User: What surface does this nanobody cover on its target, a VRR-NUC domain-containing protein from Desulfovibrio?

Target: MPTPKIGRVRKIIPSEHAEQAALFDWWNLQHADRRELLFAIPNGGARTAITGARLKAEGVRKGIPDVFLALPCGGHAGLWIEMKRQAGSHPTPTQAAMLARLRNVGYAAKVCCGFDEAKAAIERYLAGREV

Starting nanobody: QVQLQESGGGLVQPGGSLRLSCAASGFTIGYYAMGWFRQAPGKEREFVAASLAGGGRTNYADSVKGRFTISTDNAKNTVYLQMNSLNSGDTAVYYCAASDFVLGNTLSESDVKYWGQGTQVTVSS

Co-folded model of the target and the binder:
């Protein structure tokens, strides 16, 4: 059987980047009329070009979730998603504390292991959008 | 390793009281919505009580309102269910639950991330 170039044949776990990119591909297709309301919090790209001290001075926070849906729904001010690449992953203590803080001030928040969980969380969130 | 361990179940007469405990390890209960579900023989598991957002807000099934009280002790990382005025309809296995996703004021069974093994409560004369 032909295998991937890296010699791994049966277990390819998509990167967190790949899972998050798939989420935005889905959102942009299915929700084109409100595409801009789901957006990422950059945690790495701009930072590799800038020292940590400058990023901190510009307001970067440890533990902020990767994705935000800026659409109030069901009594919540929006939905925060912490992306993880694989099932069973846990947030760090800093991430868990931030998620709890965001919930306490009126957001919904969830740790999602992969695209499918994140899509389901957004769909569940939007189902509560009467008010 | 995450674990929820219930205790405090047992046999009680109608009108009696029990206090269930759920000790958590491997995570901090204050960062999660904590709750209790129960399953009577031959029935679907049903919601009983939740302490949302680290104990600030609570919600109860209609069948237990006014009789049951959920509380938390963050120092002991433990959640409690005080059950008063018990009746035969309260006979069930009671499960501790933790969730990181709560929409509105309810804790959905499908959103539970961690379950305890359950503790039996039996109400009989």
């Amino acid at each position: 059987m032909p295998t991937p170039k890296i010699g791994r044949v049966r277990k390819i776990i998509p990167s967190e980047h790949a899972e998050q990119a798939a989420l935005f591909d889905w959102w942009n297709l299915q929700h084109a009329d409100r595409r801009e309301l789901l957006f990422a919090i950059p945690n790495g790209g701009a930072r590799t070009a800038i020292t940590g001290a400058r990023l901190k001075a510009e307001g970067v926070r440890k533990g902020i979730p990767d994705v935000f849906l800026a659409l109030p729904c069901g009594g919540h001010a929006g939905l925060w998603i912490e992306m993880k690449r694989q099932a069973g992953s846990h947030p760090t203590p800093t991430q868990a504390a931030m998620l709890a803080r965001l919930r306490n001030v009126g957001y919904a928040a969830k740790v999602c292991c992969g695209f499918d969980e994140a899509k389901a969380a957004i769909e569940r969130y939007l189902a509560g959008r009467e008010v | 390793q995450v674990q929820l361990q219930e205790s405090g179940g047992g046999l009680v007469q109608p009108g009696g009281s029990l206090r269930l405990s759920c000790a958590a390890s491997g995570f901090t209960i204050g960062y999660y919505a904590m709750g209790w579900f129960r399953q009577a023989p031959g029935k679907e598991r049903e919601f009983v009580a939740a302490s949302l957002a680290g104990g600030g807000r609570t919600n109860y099934a209609d069948s237990v309102k006014g009789r049951f009280t959920i509380s938390t002790d963050n120092a002991k990382n433990t959640v409690y269910l005080q059950m008063n005025s018990l009746n035969s309809g309260d006979t069930a296995v009671y499960y501790c639950a933790a969730s990181d996703f709560v929409l509105g004021n309810t804790l959905s069974e499908s959103d539970v991330k961690y379950w305890g093994q359950g503790t039996q409560v039996t109400v009989s004369s």

Model: It covers helices bearing the target's Arg103 and Arg124, a strand bearing Lys110, and loops bearing His76 and His90, a mix of positive charge and nonpolar patches. Every structure and effect on binding here is a computational judgment of the interface, with nothing measured. Numbering runs sequentially along each chain, without an antibody scheme. Each step edits the template, the best design so far.

User: Is the variant with tryptophan in place of Phe27 predicted to bind more strongly?

Model: Yes, it is predicted to, and it becomes the template. In CDR1, Phe27 has no steady contact, whereas the larger tryptophan reaches target His90. The pose also shifts, moving binder Tyr31 from target Ala96, Ala97 and Ala100 onto Pro91, Leu99 and Arg103. Either change may contribute.

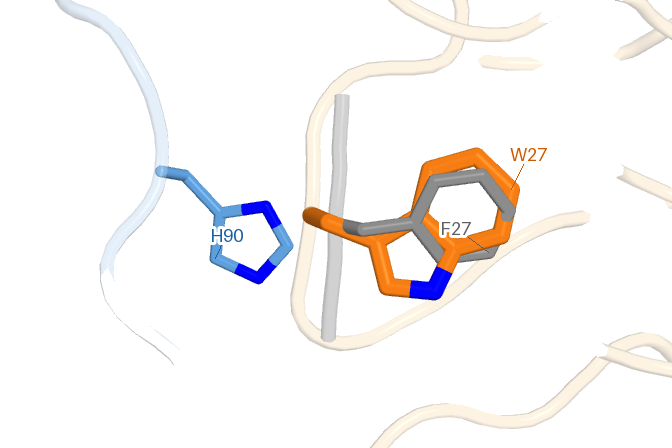
Tryptophan (orange) in place of Phe27 (gray, overlaid on the new pose), with target His90 (blue). Only one of the repeated predictions is pictured each time, with dashes for its possible hydrogen bonds; the text goes by what most predictions agree on, which may be fewer bonds.

User: Rate methionine in place of Asp100 as positive, negative or null for affinity.

Model: Strongly negative, by prediction. In CDR3, Asp100 forms a salt bridge with target Lys110 and a backbone hydrogen bond to Arg103. The methionine variant cannot be placed reliably, perhaps because this basic patch needs a negative partner.

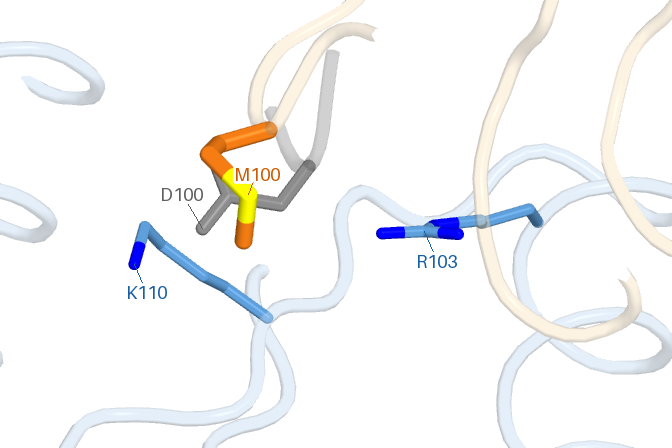
Methionine in place of Asp100, overlaid on the earlier pose with target Arg103 and Lys110.

User: What do asparagine in place of Asp100, methionine in place of Phe101 and aspartate in place of Leu103 do to affinity?

Model: They sharply reduce predicted affinity, leaving no dependable pose. In the template, Phe101 lies against target Leu79, Lys110, Ala121 and Arg124, and binder Leu103 against target His76, Arg124 and Tyr125. Charge and nonpolar packing change together, so no single edit takes the blame.

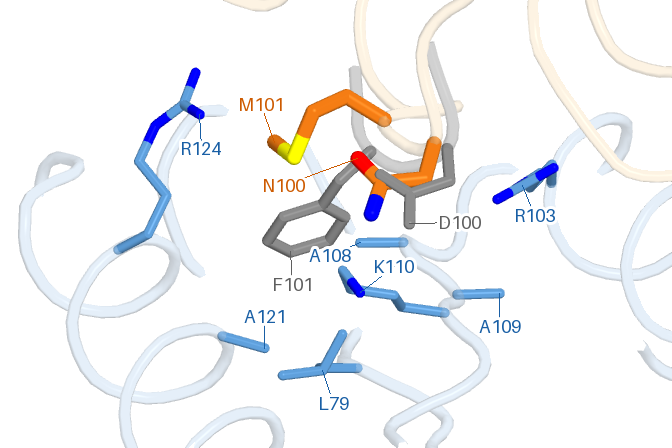
Asparagine in place of Asp100 and methionine in place of Phe101, overlaid near target Leu79, Arg103, Lys110 and Arg124.

User: Is leucine in place of Gly30 predicted to strengthen binding?

Model: Yes, modelled binding is stronger, and Leu30 joins the template. Glycine only grazes target Ala100, while leucine covers Ala96, Ala97 and Ala100. Burying this nonpolar helix face plausibly outweighs the loss of binder Tyr32's hydrogen bond to target His90.

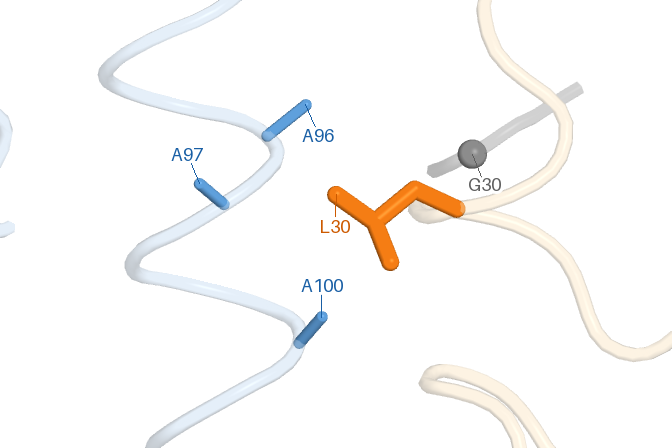
Leucine in place of Gly30, with target Ala96, Ala97 and Ala100.

User: How would you rate alanine in place of Gly54?

Model: Most likely null for predicted affinity, so the template keeps glycine. In CDR2, glycine brushes target Ala100, and alanine also brushes Asn104. Binder Tyr32 regains its hydrogen bond to target His90, without evident net benefit.

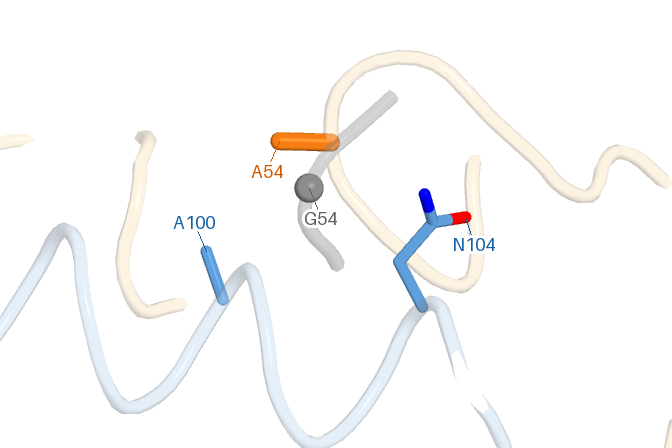
Alanine in place of Gly54, with target Ala100 and Asn104.

User: What does arginine in place of Asp100 do to affinity?

Model: It greatly reduces computed affinity, and the pose becomes uncertain. The acid that pairs with target Lys110 turns into a long positive side chain, which Lys110 and nearby Arg103 probably repel.

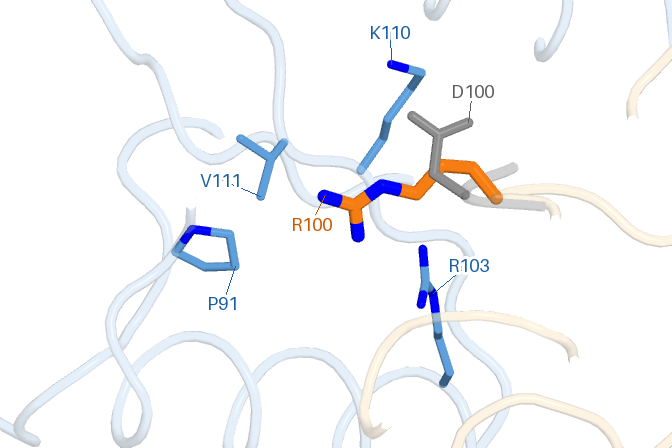
Arginine in place of Asp100, overlaid near target Pro91, Arg103, Lys110 and Val111.

User: Is binding predicted to strengthen with alanine in place of Gly54, serine in place of Gly104 and glutamate in place of Ser110?

Model: No, it is predicted to be far weaker. Binder Glu110 gains a salt bridge with target Arg124, but Ser104 lacks glycine's backbone hydrogen bond to target His76, and Ala54 only skims target Asn104. Binder Leu30 and Ala53 also lose their packing against target Ala100 and Arg103, respectively. An added salt bridge guarantees nothing.

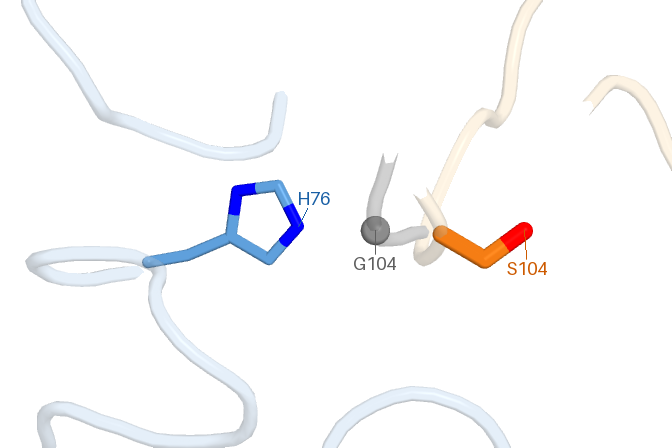
Serine in place of Gly104, with target His76.

User: Rate glycine in place of Tyr32 for affinity.

Model: Strongly negative in the prediction. Both residues have only marginal contact with target Arg103, but binder Trp27 now loses target His90, and binder Leu30 loses target Ala97 and Ala100. Tyrosine may support a CDR1 shape that flexible glycine cannot hold.

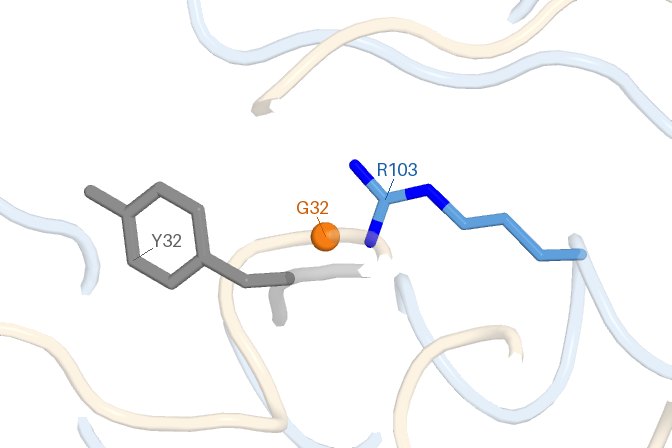
Glycine in place of Tyr32, with target Arg103.

User: What happens to affinity with isoleucine in place of Tyr31, serine in place of Phe101 and tryptophan in place of Asp111?

Model: It is expected to fall steeply, and no trustworthy pose emerges. The template's Tyr31 nestles among target Pro91, Leu99, Arg103 and Val111, hydrogen bonding to Val111's backbone. The edits remove that ring, the ring of binder Phe101 and Asp111's salt bridge with target Arg124, so their effects cannot be separated.

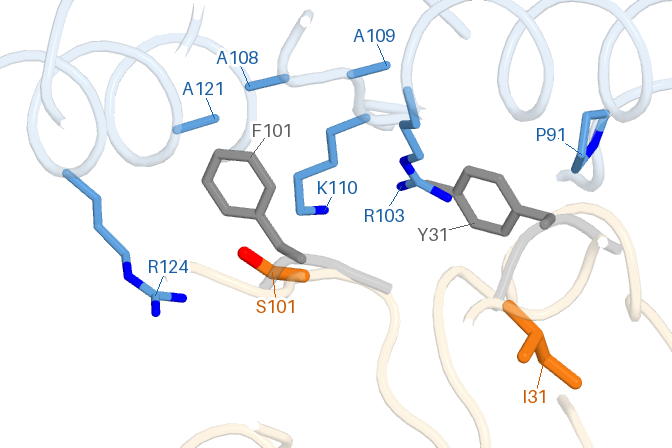
Serine in place of Phe101 and isoleucine in place of Tyr31, overlaid near target Pro91, Arg103, Lys110 and Arg124.

User: Is the variant with proline in place of Ala53 predicted to bind more strongly?

Model: No, it is predicted to bind far more weakly. Alanine rests against target Arg103, which proline hardly reaches. The pose shifts: binder Tyr31 trades target Leu99 for Ala96 and Ala97, and binder Leu30 loses packing, although Ser108 gains a hydrogen bond to target Arg124. Proline's constrained backbone may distort CDR2.

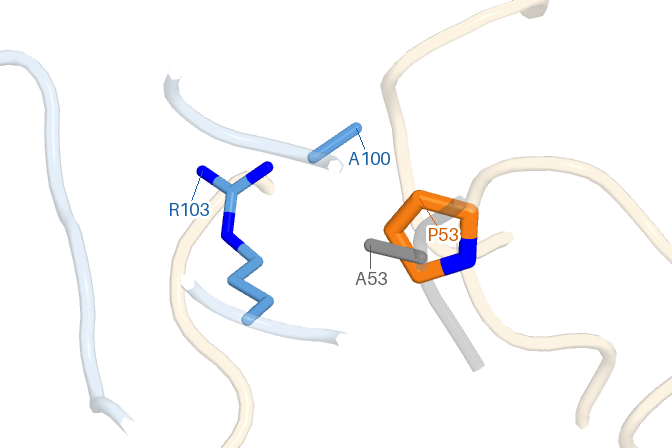
Proline in place of Ala53, with target Ala100 and Arg103.

User: Rate proline in place of Gly26, alanine in place of Gly54 and serine in place of Gly104 together.

Model: Positive for predicted affinity, and all three enter the template. Binder Ala54 now makes a backbone hydrogen bond to target Asn104. Pro26 and Ser104 have no steady contact, but binder Leu103 takes over the backbone bond to target His76. Binder Tyr31 gains target Lys110 and Tyr32 bonds to target His90, while Leu30 loosens from target Ala100.

The earlier trio with binder Glu110 shares Ala54 and Ser104, so Pro26 may help, perhaps by stiffening CDR1, or Glu110 may hurt, or both.

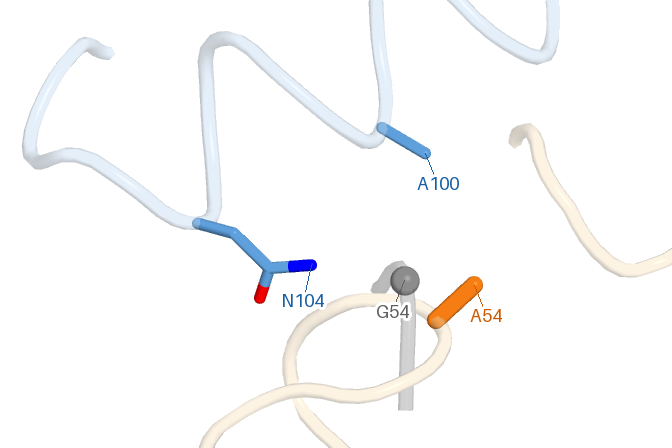
Alanine in place of Gly54, with target Ala100 and Asn104.

User: What does leucine in place of Phe101 do to affinity?

Model: It cuts predicted affinity severely and leaves the placement unresolved. Phenylalanine fits among target Leu79, Ala109, Lys110, Ala121 and Arg124, with a backbone hydrogen bond to Arg124. Leucine is also nonpolar, so the ring's size and flatness probably matter.

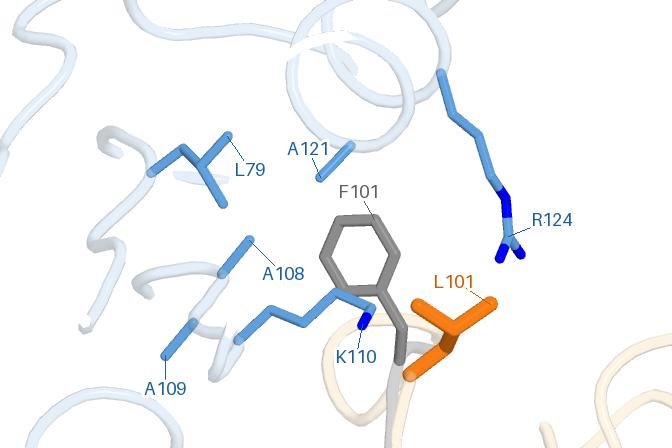
Leucine in place of Phe101, overlaid near target Leu79, Lys110, Ala121 and Arg124.

User: Is stronger binding predicted with glycine in place of Ala53, valine in place of Ala54 and tyrosine in place of Asp100?

Model: No, far weaker binding is predicted, with no reliable pose. Losing the salt bridge to target Lys110 could suffice, given the other replacements of binder Asp100, but the CDR2 edits beside target Arg103 and Asn104 may also contribute.

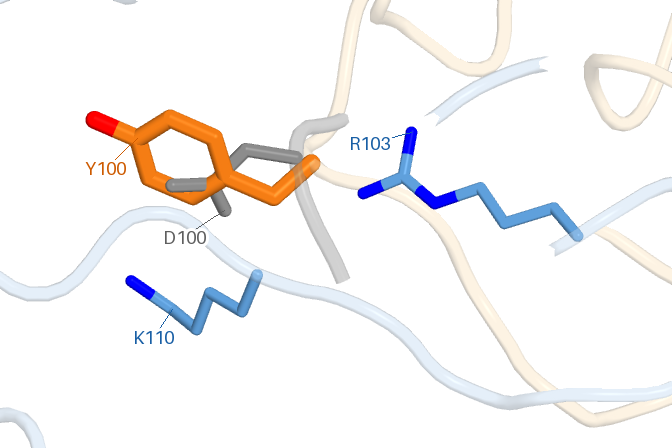
Tyrosine in place of Asp100, overlaid near target Arg103 and Lys110.

User: How do arginine in place of Gly56, leucine in place of Phe101 and tyrosine in place of Leu103 rate?

Model: Strongly negative as computed, with the pose again in doubt. Leu101 alone does similar damage, so this says little about adding bulk at binder Gly56, near target Asn104, or at binder Leu103, against target Arg124 and Tyr125.

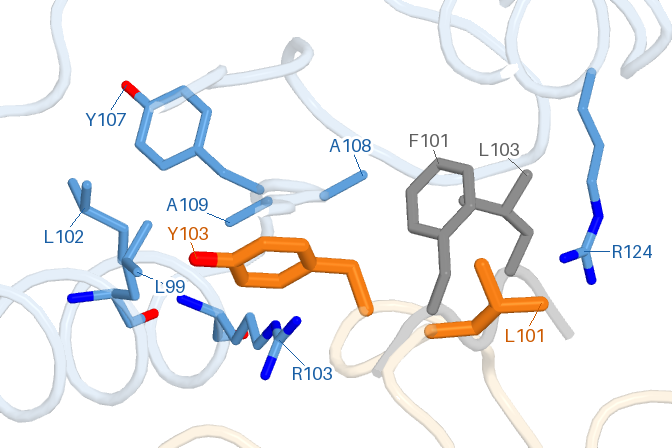
Tyrosine in place of Leu103 and leucine in place of Phe101, overlaid near target Leu99, Arg103, Tyr107 and Arg124.

User: What does serine in place of Leu30 do to affinity?

Model: It reduces predicted affinity. In this template both residues only graze target Ala96 and Ala100, so the contacts do not explain the drop. Still, leucine outperforms both glycine and serine, suggesting that a larger nonpolar side chain suits this helix face.

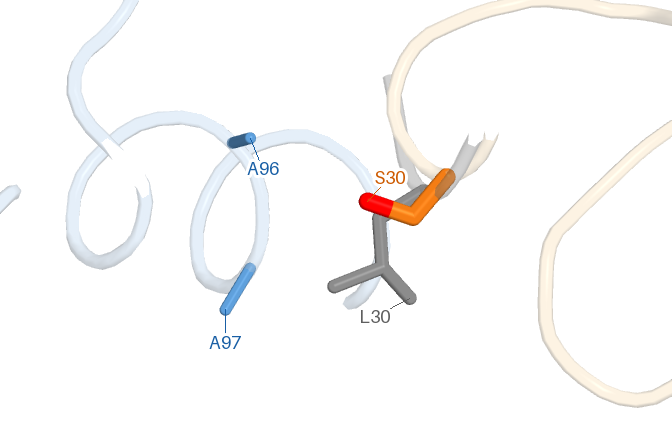
Serine in place of Leu30, with target Ala96 and Ala97.

User: Are isoleucine in place of Thr28, asparagine in place of Gly55 and leucine in place of Asp111 predicted to strengthen binding?

Model: No, modelled binding is much weaker. Faint contacts with target Ala96 and Asn104 vanish, along with the salt bridge to Arg124. The pose shifts, rearranging CDR1's contacts and breaking binder Asp100's backbone bond to target Arg103. The lost charge is a plausible cause, though it is not isolated.

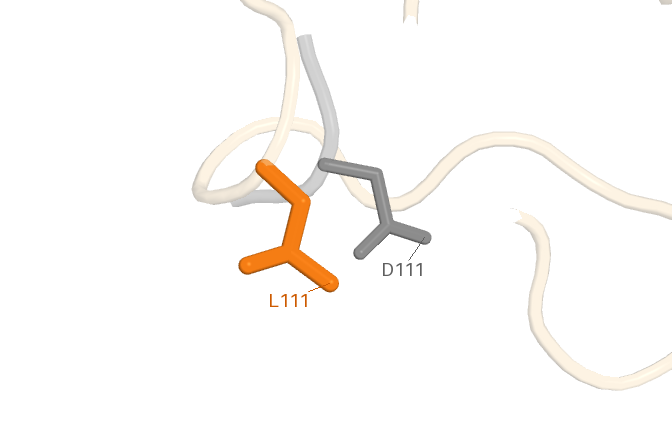
Leucine in place of Asp111, with no target residue near enough to draw.

User: Rate aspartate in place of Tyr32 for affinity.

Model: Strongly negative, according to the prediction. Tyrosine leans on target His90 and hydrogen bonds to it, whereas aspartate lies against Arg103. The pose shifts, pulling binder Trp27 off target His90 and binder Tyr31 off target Pro91 and Leu99. As with glycine, removing the ring seems to unsettle its neighbours.

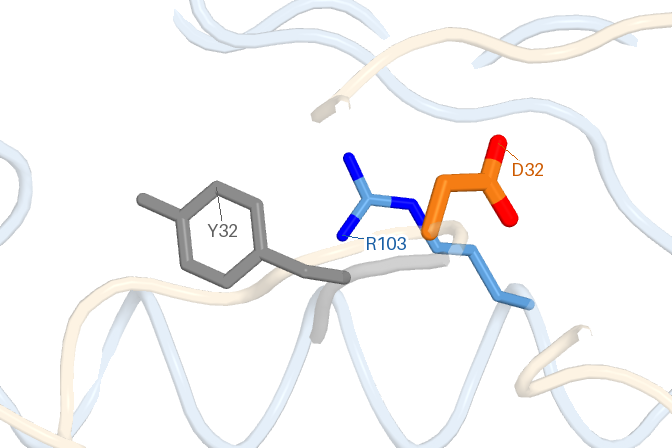
Aspartate in place of Tyr32, with target Arg103.

User: What does isoleucine in place of Trp27 do to affinity?

Model: It lowers expected affinity greatly. Isoleucine loses tryptophan's packing against target His90, and binder Tyr32's hydrogen bond there goes too. Since phenylalanine also lacks steady contact, tryptophan's reach and breadth probably matter.

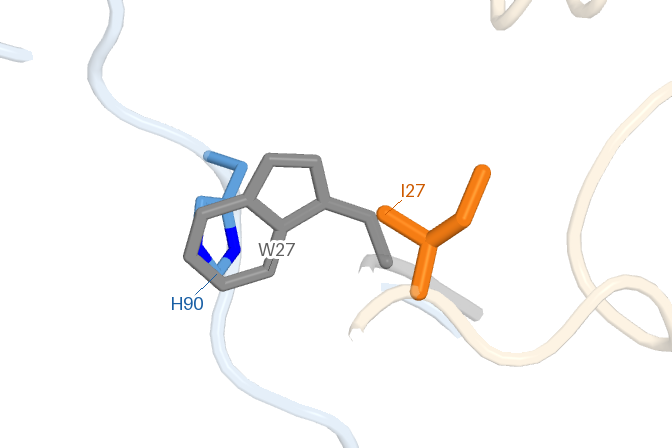
Isoleucine in place of Trp27, with target His90.

User: Which design comes out best, and what does this target want from a binder?

Model: The best carries Pro26, Trp27, Leu30, Ala54 and Ser104. It is predicted to bind far better than the start, with a confidently modelled interface.

Its sequence: QVQLQESGGGLVQPGGSLRLSCAASPWTILYYAMGWFRQAPGKEREFVAASLAAGGRTNYADSVKGRFTISTDNAKNTVYLQMNSLNSGDTAVYYCAASDFVLSNTLSESDVKYWGQGTQVTVSS

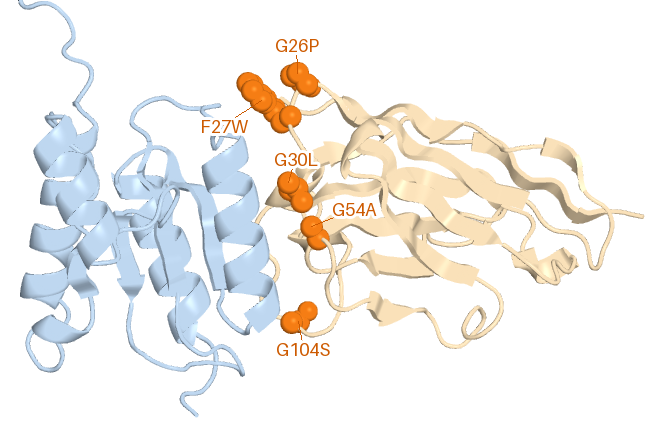
The whole final complex, with the target pale blue, the binder pale orange and side chains that differ from the start as orange spheres.

In CDR3, the predictions favor aspartate at binder position 100 facing target Lys110, and phenylalanine at binder 101 against target Leu79 and Ala121. Binder Leu103 and Asp111, both beside target Arg124, also look worth keeping, though that evidence comes only from combined edits.

In CDR1, they favor the large aromatics Trp27 and Tyr32 at target His90, and nonpolar Leu30 by the target's alanine-rich helix face. Binder Tyr31 is central by its contacts, though never edited alone. In CDR2, small residues suit the approach to target Arg103 and Asn104.

The predictions argue against removing the binder's interface acids, shrinking its aromatic side chains, putting proline at position 53, or accepting a new salt bridge at the expense of existing packing.